# Computed mutations in a nanobody against an anti-sigma factor antagonist

The most distinctive feature of this site is an exposed aspartate near the start of the target chain, followed directly by a tyrosine and a phenylalanine. The target is an anti-sigma factor antagonist from Bacteroidota, possibly one domain of a longer protein. Proteins of this family help control transcription by binding the anti-sigma factors that hold sigma factors inactive. The binder is a nanobody of 121 residues. The structures and the effects on binding described here are both a prediction model's reasonable guesses; none has been measured.

Target sequence: MIDYFILNGETTTISLSGRLLSDNDLQAVSAEVEKLKNWKVILDLKDLSYINSSGIAFLVRILTRSRVNGGDTVICKVNSSLQKLFDITKMQDVFKIYDNQEDAIAHFK

Starting nanobody sequence: QVQLVESGGGLVQAGGSLRLSCAASGYIYSFSNIGWFRQAPGKEREGVAAMFNRTGRTLYADSVKGRFTISRDKGKNTVYLQMDSLKPEDTATYYCAARVIPYGGTVEQHWGQGTQVTVSS

Backbone model:
Amino acid sequence: MIDYFILNGETTTISLSGRLLSDNDLQAVSAEVEKLKNWKVILDLKDLSYINSSGIAFLVRILTRSRVNGGDTVICKVNSSLQKLFDITKMQDVFKIYDNQEDAIAHFK
Amino acid sequence: QVQLVESGGGLVQAGGSLRLSCAASGYIYSFSNIGWFRQAPGKEREGVAAMFNRTGRTLYADSVKGRFTISRDKGKNTVYLQMDSLKPEDTATYYCAARVIPYGGTVEQHWGQGTQVTVSS
């Protein structure tokens, strides 16, 4: 089950918590992404405990959508439970990844 | 069925403080998060603060970070927003909300009716 919260401002921060595994999880978050008006997107993954290949593809789709809309998507706060998976899947080759939100916001300045 | 009722709003001078309360009937801990939103006239509703139920992590909009604190009293099923160093731009209707991600994928947001906060200079 996935929990999320979206903070709007100069950037859009999407904070994810829990496990991103199922089509139901993806549909819920996708519905909110479809409503975005600010495509300077930060994915805050501090509380994301698990993600599978479908979830990773979904994060990449957010990146593609943001770039199509003139923005970008970056990641911040990859936690220790996900670090090995991100290393194996080479997520750092796909996303700019920051340790904190402040540096992620600076990407868009 | 979850029902949320906000209280604690009012008129306050700039630099002042207010504490908003959100009383929940039902089992608020079955929700994925609990948060506060605000809407000023002519503006879109924006998230202000949230607490993730699973981890207890708190999240704040940049405009309120350091001034607002979300907390809860599990014994009373009550969520609070302590608002310090209030500014006129904090003037808005404040809503508490709980998000449910039910089995089946449809996201549901339960909203309170709102409480007015007015900050004068």
């Amino acid at each position: 089950m996935i929990d999320y919260f979206i903070l709007n401002g100069e950037t859009t921060t999407i904070s994810l918590s829990g496990r991103l595994l199922s089509d139901n999880d993806l549909q819920a978050v996708s519905a909110e992404v479809e409503k975005l008006k600010n495509w300077k997107v930060i994915l805050d993954l501090k509380d994301l405990s698990y993600i599978n290949s479908s979830g990773i593809a979904f994060l990449v789709r957010i990146l593609t959508r943001s770039r199509v809309n003139g923005g970008d998507t970056v990641i911040c706060k990859v936690n220790s439970s996900l670090q090995k998976l991100f290393d194996i899947t080479k997520m750092q080759d796909v996303f700019k990844i920051y340790d904190n939100q402040e540096d992620a916001i600076a990407h868009f300045k | 069925q979850v029902q949320l009722v906000e209280s604690g709003g009012g008129l306050v001078q700039a630099g002042g403080s207010l504490r908003l309360s959100c009383a929940a009937s039902g089992y608020i801990y079955s929700f994925s998060n609990i948060g506060w939103f605000r809407q000023a006239p002519g503006k879109e509703r924006e998230g202000v603060a949230a607490m993730f139920n699973r981890t207890g992590r708190t999240l704040y909009a940049d405009s309120v970070k350091g001034r607002f604190t979300i907390s809860r009293d599990k014994g009373k099923n009550t969520v609070y927003l302590q608002m310090d160093s209030l500014k006129p731009e904090d003037t808005a209707t404040y809503y508490c909300a709980a998000r449910v991600i039910p089995y089946g994928g449809t996201v549901e947001q339960h909203w309170g009716q709102g409480t007015q906060v007015t900050v004068s200079s």

Residues are numbered sequentially along each chain as shown, not by an antibody scheme. The aspartate is D3 of the target, and its neighbours are Y4 and F5. In the starting model, S32 and N33 in the nanobody's CDR1 hydrogen-bond to D3. In CDR2, F52 lies across D3, Y4, F5, S15 and S17, and L59 rests on F5 and S15. R57, also in CDR2, forms salt bridges with target residues D44 and D47, close to the like charge of K77. From CDR3, R99 packs against Y4. This is the first working design, against which the trials begin.

Trial 1. Two mutations are made together, R54T in CDR2 and I101S in CDR3. The short version for R54T with I101S: likely worse binding. In the working design R54 only grazes the target's S17, G18 and S49, and I101 only grazes M1, I2 and D3. The model gives no reliable placement for the variant, so its new contacts cannot be read. Both replacements are smaller, and I101S also gives up a hydrophobic side chain, which may cost some contact, but the two effects are not separated. The working design is unchanged.

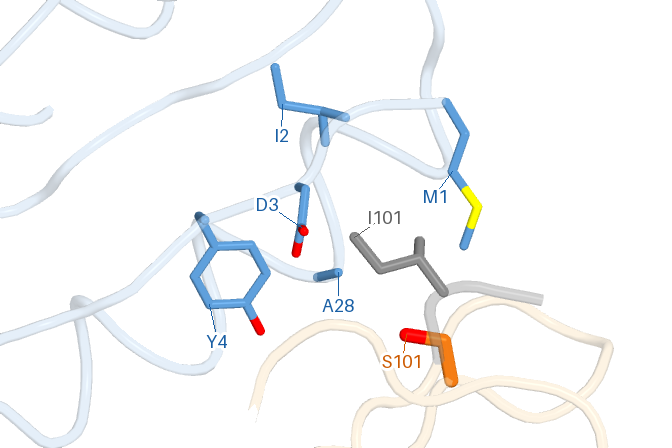
Close-up of I101S with target residues M1, I2, D3, Y4 and A28; the old side chain is gray, the new one orange and the target's residues blue. Only one of the repeated predictions is pictured each time, with dashes for its possible hydrogen bonds; the text follows the consensus of the predictions, so the two can differ.

Trial 2. The mutation is I101V, alone in CDR3. Given I101V, the variant is expected to equal the working design in binding the target. The slight touch of I101 on M1, I2 and D3 gives way to no lasting contact by V101, and S32 no longer packs against D3, though these losses leave the prediction level. Valine is also hydrophobic and only slightly smaller, which probably makes the exchange a mild one. The mutation is not carried forward.

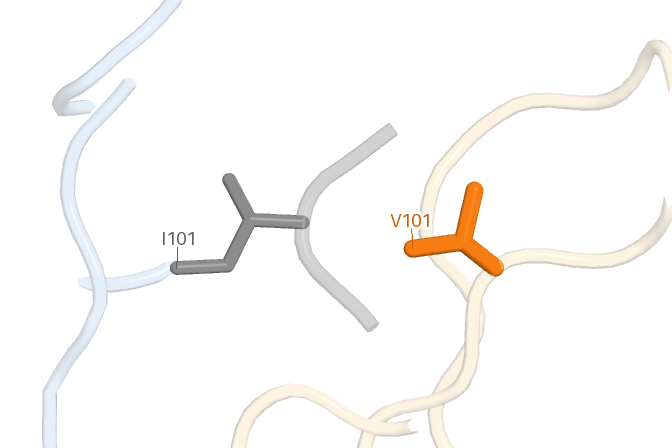
Close-up of I101V, with the old binder laid onto the new pose; no target residue is close enough to be drawn.

Trial 3. N33S in CDR1 is paired with G104D in CDR3. The N33S, G104D variant, set against the working design, is predicted to be a stronger binder of the target. N33 bonds to D3 through both backbone and side chain, packs on D3, and reaches the backbone of Y4 with its side chain. S33 keeps both bonds to D3 but loses the packing and the link to Y4. Residue 104 stays at the margin of N24 before and after, while I101 now packs on D3. These contacts do not clearly explain the gain, and neither mutation can claim it. Both enter the working design.

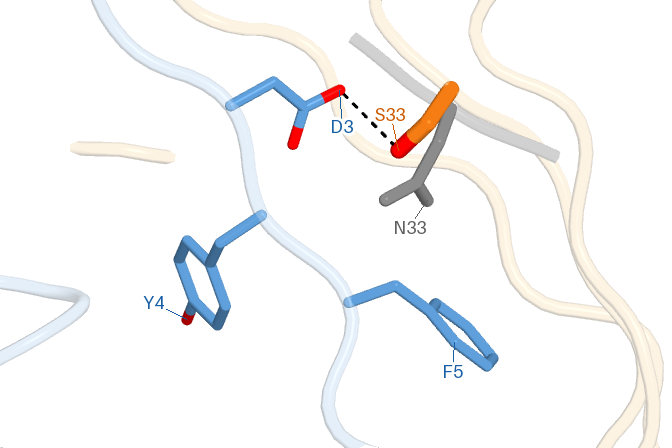
Close-up of N33S with target residues D3, Y4 and F5.

Trial 4. R99N and I101V are made together, both in CDR3. The short version for R99N with I101V: likely worse binding. R99 has a salt bridge with D3, packs on Y4 and hydrogen-bonds to its backbone. N99 keeps the bond to Y4's backbone and hydrogen-bonds to D3, but without the salt bridge or the packing. V101 holds M1 and loses D3. Further off, L59 leaves F5 and S15, and V107 leaves A28. So broad a loss of contact fits a weaker prediction, without showing which mutation matters. The working design stays.

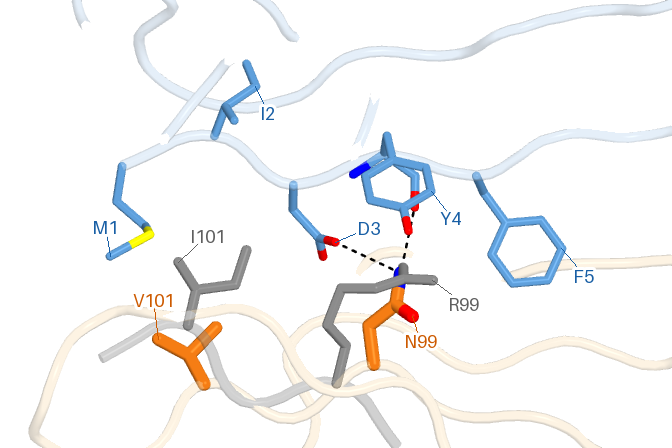
Close-up of R99N and I101V with target residues M1, I2, D3, Y4 and F5.

Trial 5. S33R in CDR1 is combined with F52H in CDR2. Given S33R and F52H, the variant is expected to fall far short of the working design in binding the target. S33 bonds to D3, and F52 covers D3, Y4, F5, S15 and S17. No trustworthy pose is modelled for the variant. Histidine is more polar than phenylalanine and probably suits the surface around F5 less well, but S33R may contribute as much. Neither mutation is kept.

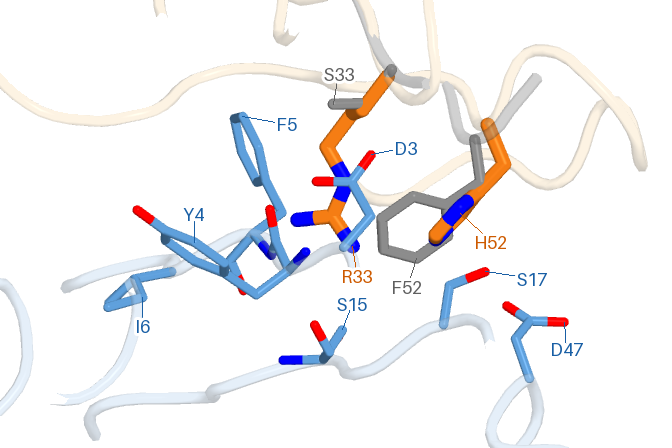
Close-up of F52H and S33R, with the variant laid onto the earlier design's pose, showing target residues D3, Y4, F5, I6, S15, S17 and D47.

Trial 6. I101V is made again, alone, now beside S33 and D104. The I101V variant, set against the working design, is predicted to be an equivalent binder of the target. I101 packs on M1 and D3, whereas V101 packs on M1 only. Elsewhere, F52 gains packing on D47 and T55 gains a hydrogen bond to it, which may offset the loss. Isoleucine remains in the working design.

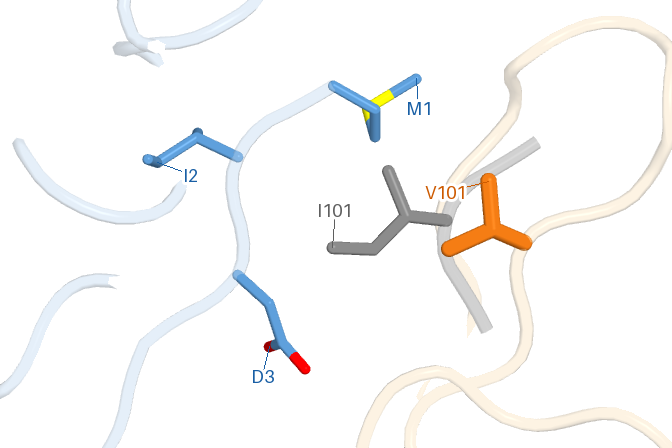
Close-up of I101V with target residues M1, I2 and D3.

Trial 7. R57K in CDR2 is joined by D104Y in CDR3. The short version for R57K with D104Y: likely much worse binding. R57 forms salt bridges with D44 and D47 and packs on K46 and D47, despite the like charges of K46 and K77 nearby. D104 lies at the edge of N24. The variant's pose is too uncertain to interpret. Lysine keeps the positive charge, so loss of charge at position 57 cannot be the reason, and the two mutations are not told apart. The working design is retained.

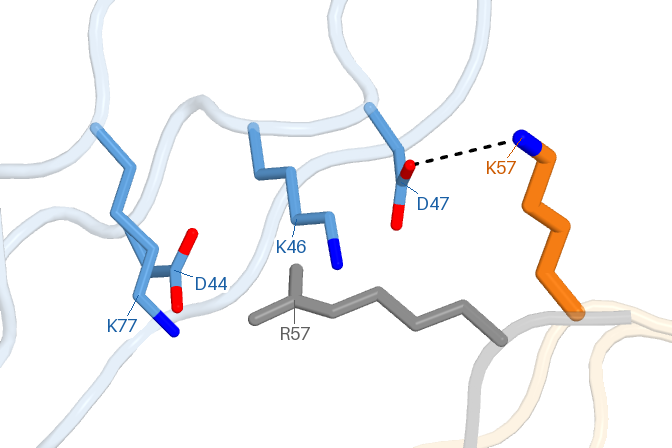
Close-up of R57K with target residues D44, K46, D47 and K77.

Trial 8. Y29D in CDR1 is paired with R99N in CDR3. Given Y29D and R99N, the variant is expected to fall far short of the working design in binding the target. Y29 has no lasting contact with the target, while R99 holds D3 and Y4 as before. The variant has no dependable pose, and the contacts do not show which mutation does the harm. Both are dropped.

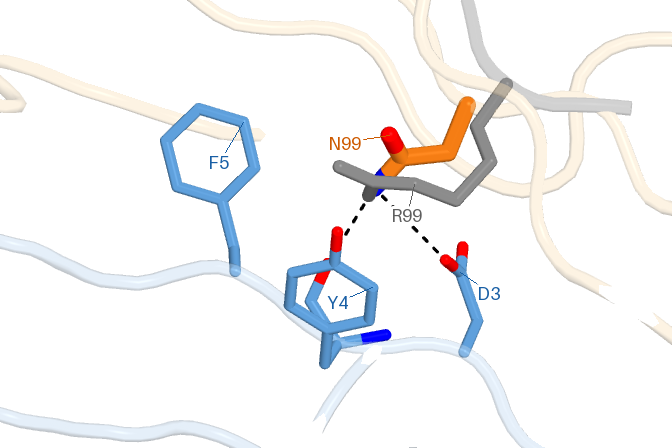
Close-up of R99N with target residues D3, Y4 and F5.

Trial 9. The mutations are S32W in CDR1 and F52L in CDR2. The S32W, F52L variant, set against the working design, is predicted to be a far weaker binder of the target. S32 hydrogen-bonds to D3 and packs on it, and F52 spans its five target residues. The model cannot settle the variant at the site. Tryptophan is much larger than serine and may not fit beside D3, though the loss of F52's aromatic ring could matter equally. The working design does not change.

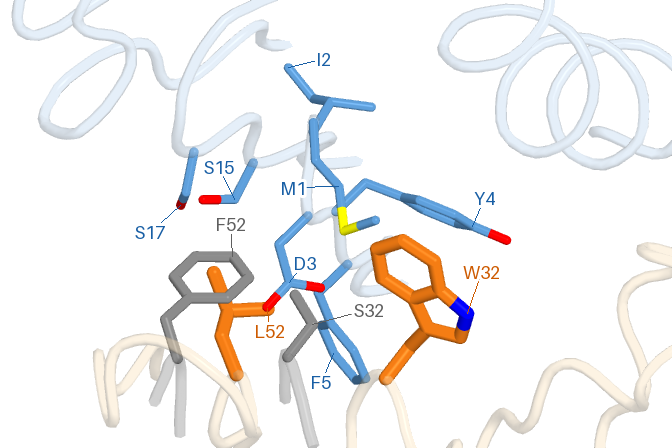
Close-up of F52L and S32W with target residues M1, I2, D3, Y4, F5, S15 and S17.

Trial 10. L59S is a single mutation in CDR2. The short version for L59S: likely much worse binding. L59 packs on F5 and S15, and once it is replaced no pose can be relied on. Serine is small and polar, so it probably cannot supply the hydrophobic contact that leucine offers F5. Since nothing else changes, the predicted loss belongs to this position. Leucine stays.

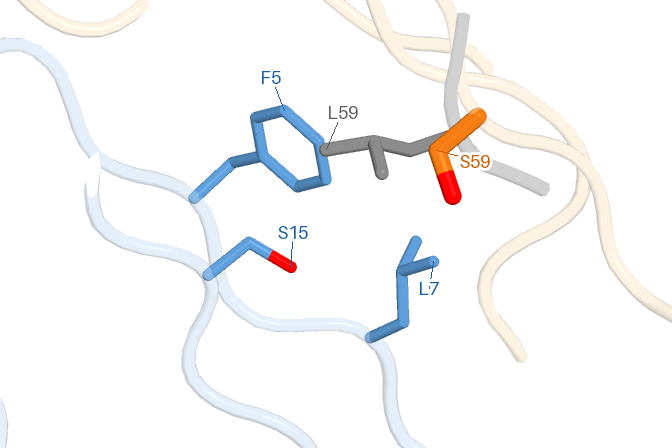
Close-up of L59S with target residues F5, L7 and S15.

Trial 11. F52V is also a single mutation in CDR2. Given F52V, the variant is expected to fall far short of the working design in binding the target. F52 packs on D3, Y4, F5, S15 and S17; with V52 the predicted placement is no longer reliable. Valine is hydrophobic too, so the likely difference is its smaller size and missing ring, which leave less to cover so wide a patch. Phenylalanine remains.

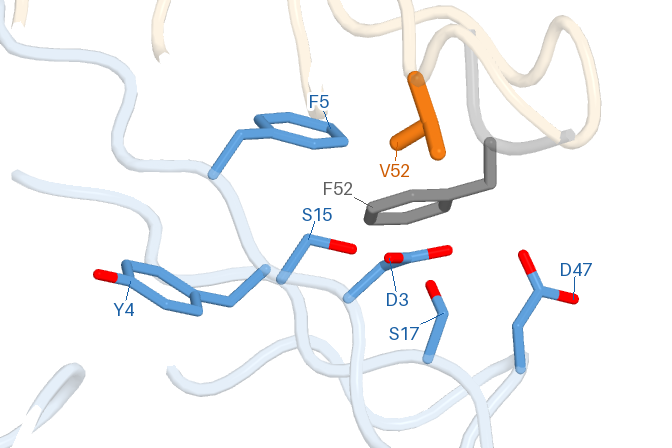
Close-up of F52V with target residues D3, Y4, F5, S15, S17 and D47.

Trial 12. S33A in CDR1 accompanies R99N in CDR3. The S33A, R99N variant, set against the working design, is predicted to be a much weaker binder of the target. Both positions serve D3: S33 by hydrogen bonds, R99 by a salt bridge. The variant's pose is not dependable. Alanine has no hydroxyl and asparagine no charge, so D3 probably loses partners on two sides, but the share of each is unknown. The working design stands.

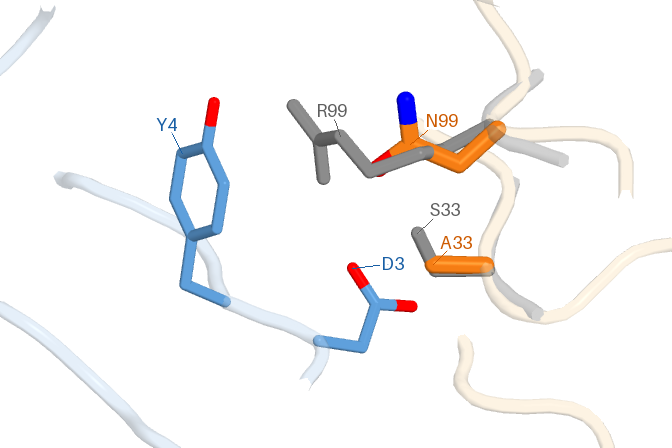
Close-up of R99N and S33A, with the variant laid onto the earlier design's pose, showing target residues D3 and Y4.

Trial 13. Y103R and Q109R are made together in CDR3. The short version for Y103R with Q109R: likely better binding. Y103 packs on M1, but R103 has no lasting contact, and residue 109 has none before or after. F52 and L59 also lose their packing on F5. The visible contacts therefore decrease and do not explain the predicted gain, which belongs to the pair. Both arginines join S33 and D104 in the working design.

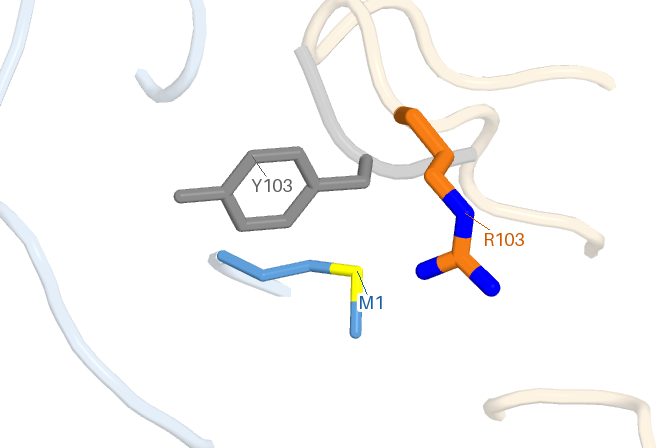
Close-up of Y103R with target residue M1.

Trial 14. S32N in CDR1 is tried with T106L in CDR3. Given S32N and T106L, the variant is expected to fall short of the working design in binding the target. N32 still packs on D3 but loses the hydrogen bond that S32 makes. Residue 106 has no lasting contact in either form. F52 regains F5, while R54 loses its hydrogen bond to the backbone of D47. The two lost polar contacts may outweigh the regained packing, though the mutations remain unseparated. Neither is adopted.

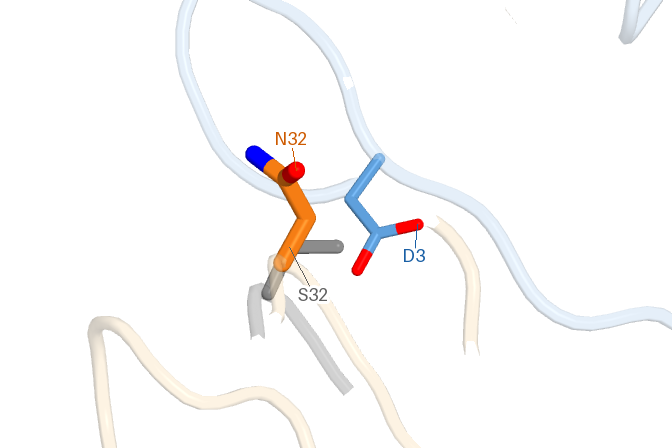
Close-up of S32N with target residue D3.

Trial 15. S32N returns, now with T55I in CDR2. The S32N, T55I variant, set against the working design, is predicted to be a far weaker binder of the target. S32 hydrogen-bonds to D3, and T55 both bonds to D47 and packs on it. The variant yields no pose worth reading in detail. Isoleucine has no hydroxyl and cannot replace threonine's bond to D47, which may add to any cost of S32N. The working design is kept.

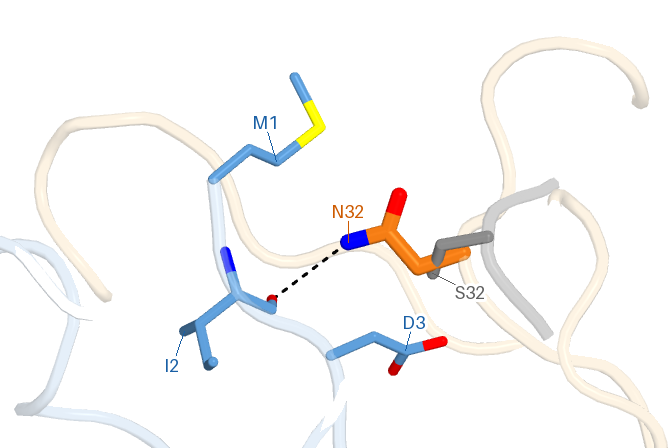
Close-up of S32N with target residues M1, I2 and D3.

Trial 16. L59F in CDR2 is combined with D104R in CDR3. The short version for L59F with D104R: likely worse binding. L59 packs on S15, and F59 packs on both S15 and L7. D104's light touch on N24 disappears. Elsewhere E44 gains packing on K37 and R109 gains a salt bridge with E32, while R57 loses its packing on D47. On balance the contacts do not explain the weaker prediction. Leucine and aspartate stay.

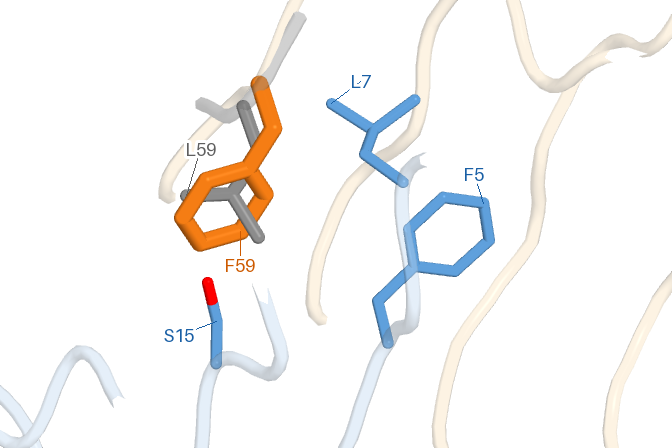
Close-up of L59F with target residues F5, L7 and S15.

Trial 17. R99N is made alone, in the working design that carries R103 and R109. Given R99N, the variant is expected to surpass the working design by a wide margin in binding the target. The salt bridge to D3 and the packing on Y4 are lost. In their place N99 hydrogen-bonds to D3 and packs on it, and it keeps the bond to Y4's backbone. S33 and F52 now pack on F5, and K65 hydrogen-bonds to Q101, while S33 loses its backbone bond to D3. The shorter, uncharged side chain may let its neighbours settle closer to F5. In the weaker variants of trials 4, 8 and 12, R99N came with another mutation and without the two arginines. N99 enters the working design.

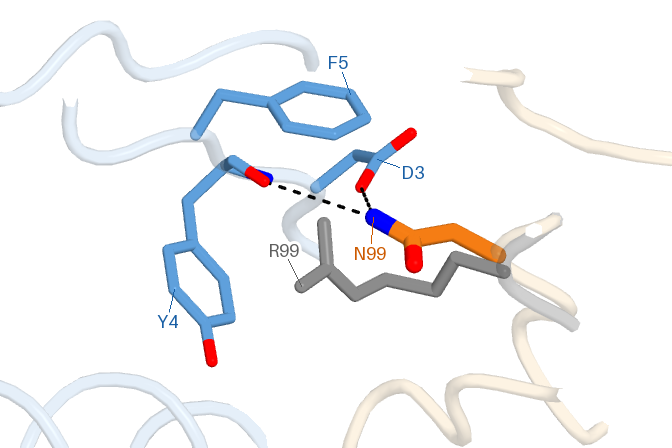
Close-up of R99N with target residues D3, Y4 and F5.

This last variant is the overall best, predicted to bind far better than the starting design. It carries N33S, R99N, Y103R, G104D and Q109R.

Final nanobody sequence: QVQLVESGGGLVQAGGSLRLSCAASGYIYSFSSIGWFRQAPGKEREGVAAMFNRTGRTLYADSVKGRFTISRDKGKNTVYLQMDSLKPEDTATYYCAANVIPRDGTVERHWGQGTQVTVSS

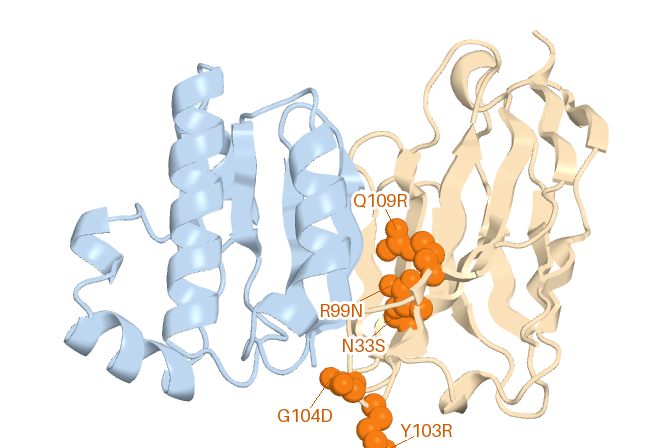
The whole final complex, with the target pale blue, the binder pale orange, and the side chains that differ from the start as orange spheres.

What this target wants, as far as the predictions go, is a hydrophobic centre with polar partners around it. They favor phenylalanine at position 52, over D3, Y4, F5, S15, S17 and D47, and leucine at 59. Valine at 52 and serine at 59 each fail alone, so trimming the first or making the second small and polar is best avoided. Phenylalanine at 59 is less clear, having been tried only beside D104R.

Around D3, the predictions favor small or medium polar side chains: serine at 32 and 33, and asparagine at 99. The case for N99 rests on a single mutation in the final setting, and charge at 99 appears unnecessary there. The replacements at 32, and arginine or alanine at 33, did worse only in company, so the blame is shared. Position 101 accepts isoleucine or valine about equally.

At the D44 and D47 edge, threonine at 55 and arginine at 57 look worth keeping, although their replacements were never tested alone. In CDR3, arginines at 103 and 109 are favored as a pair. In the final model R109 forms a salt bridge with E32 and hydrogen-bonds to Y4's backbone, while R103 has no clear contact. D104 hydrogen-bonds to N24, and T106 bonds to the backbone of D25 and A28; both seem sensible to retain, with the same reservation that neither has been tested in isolation.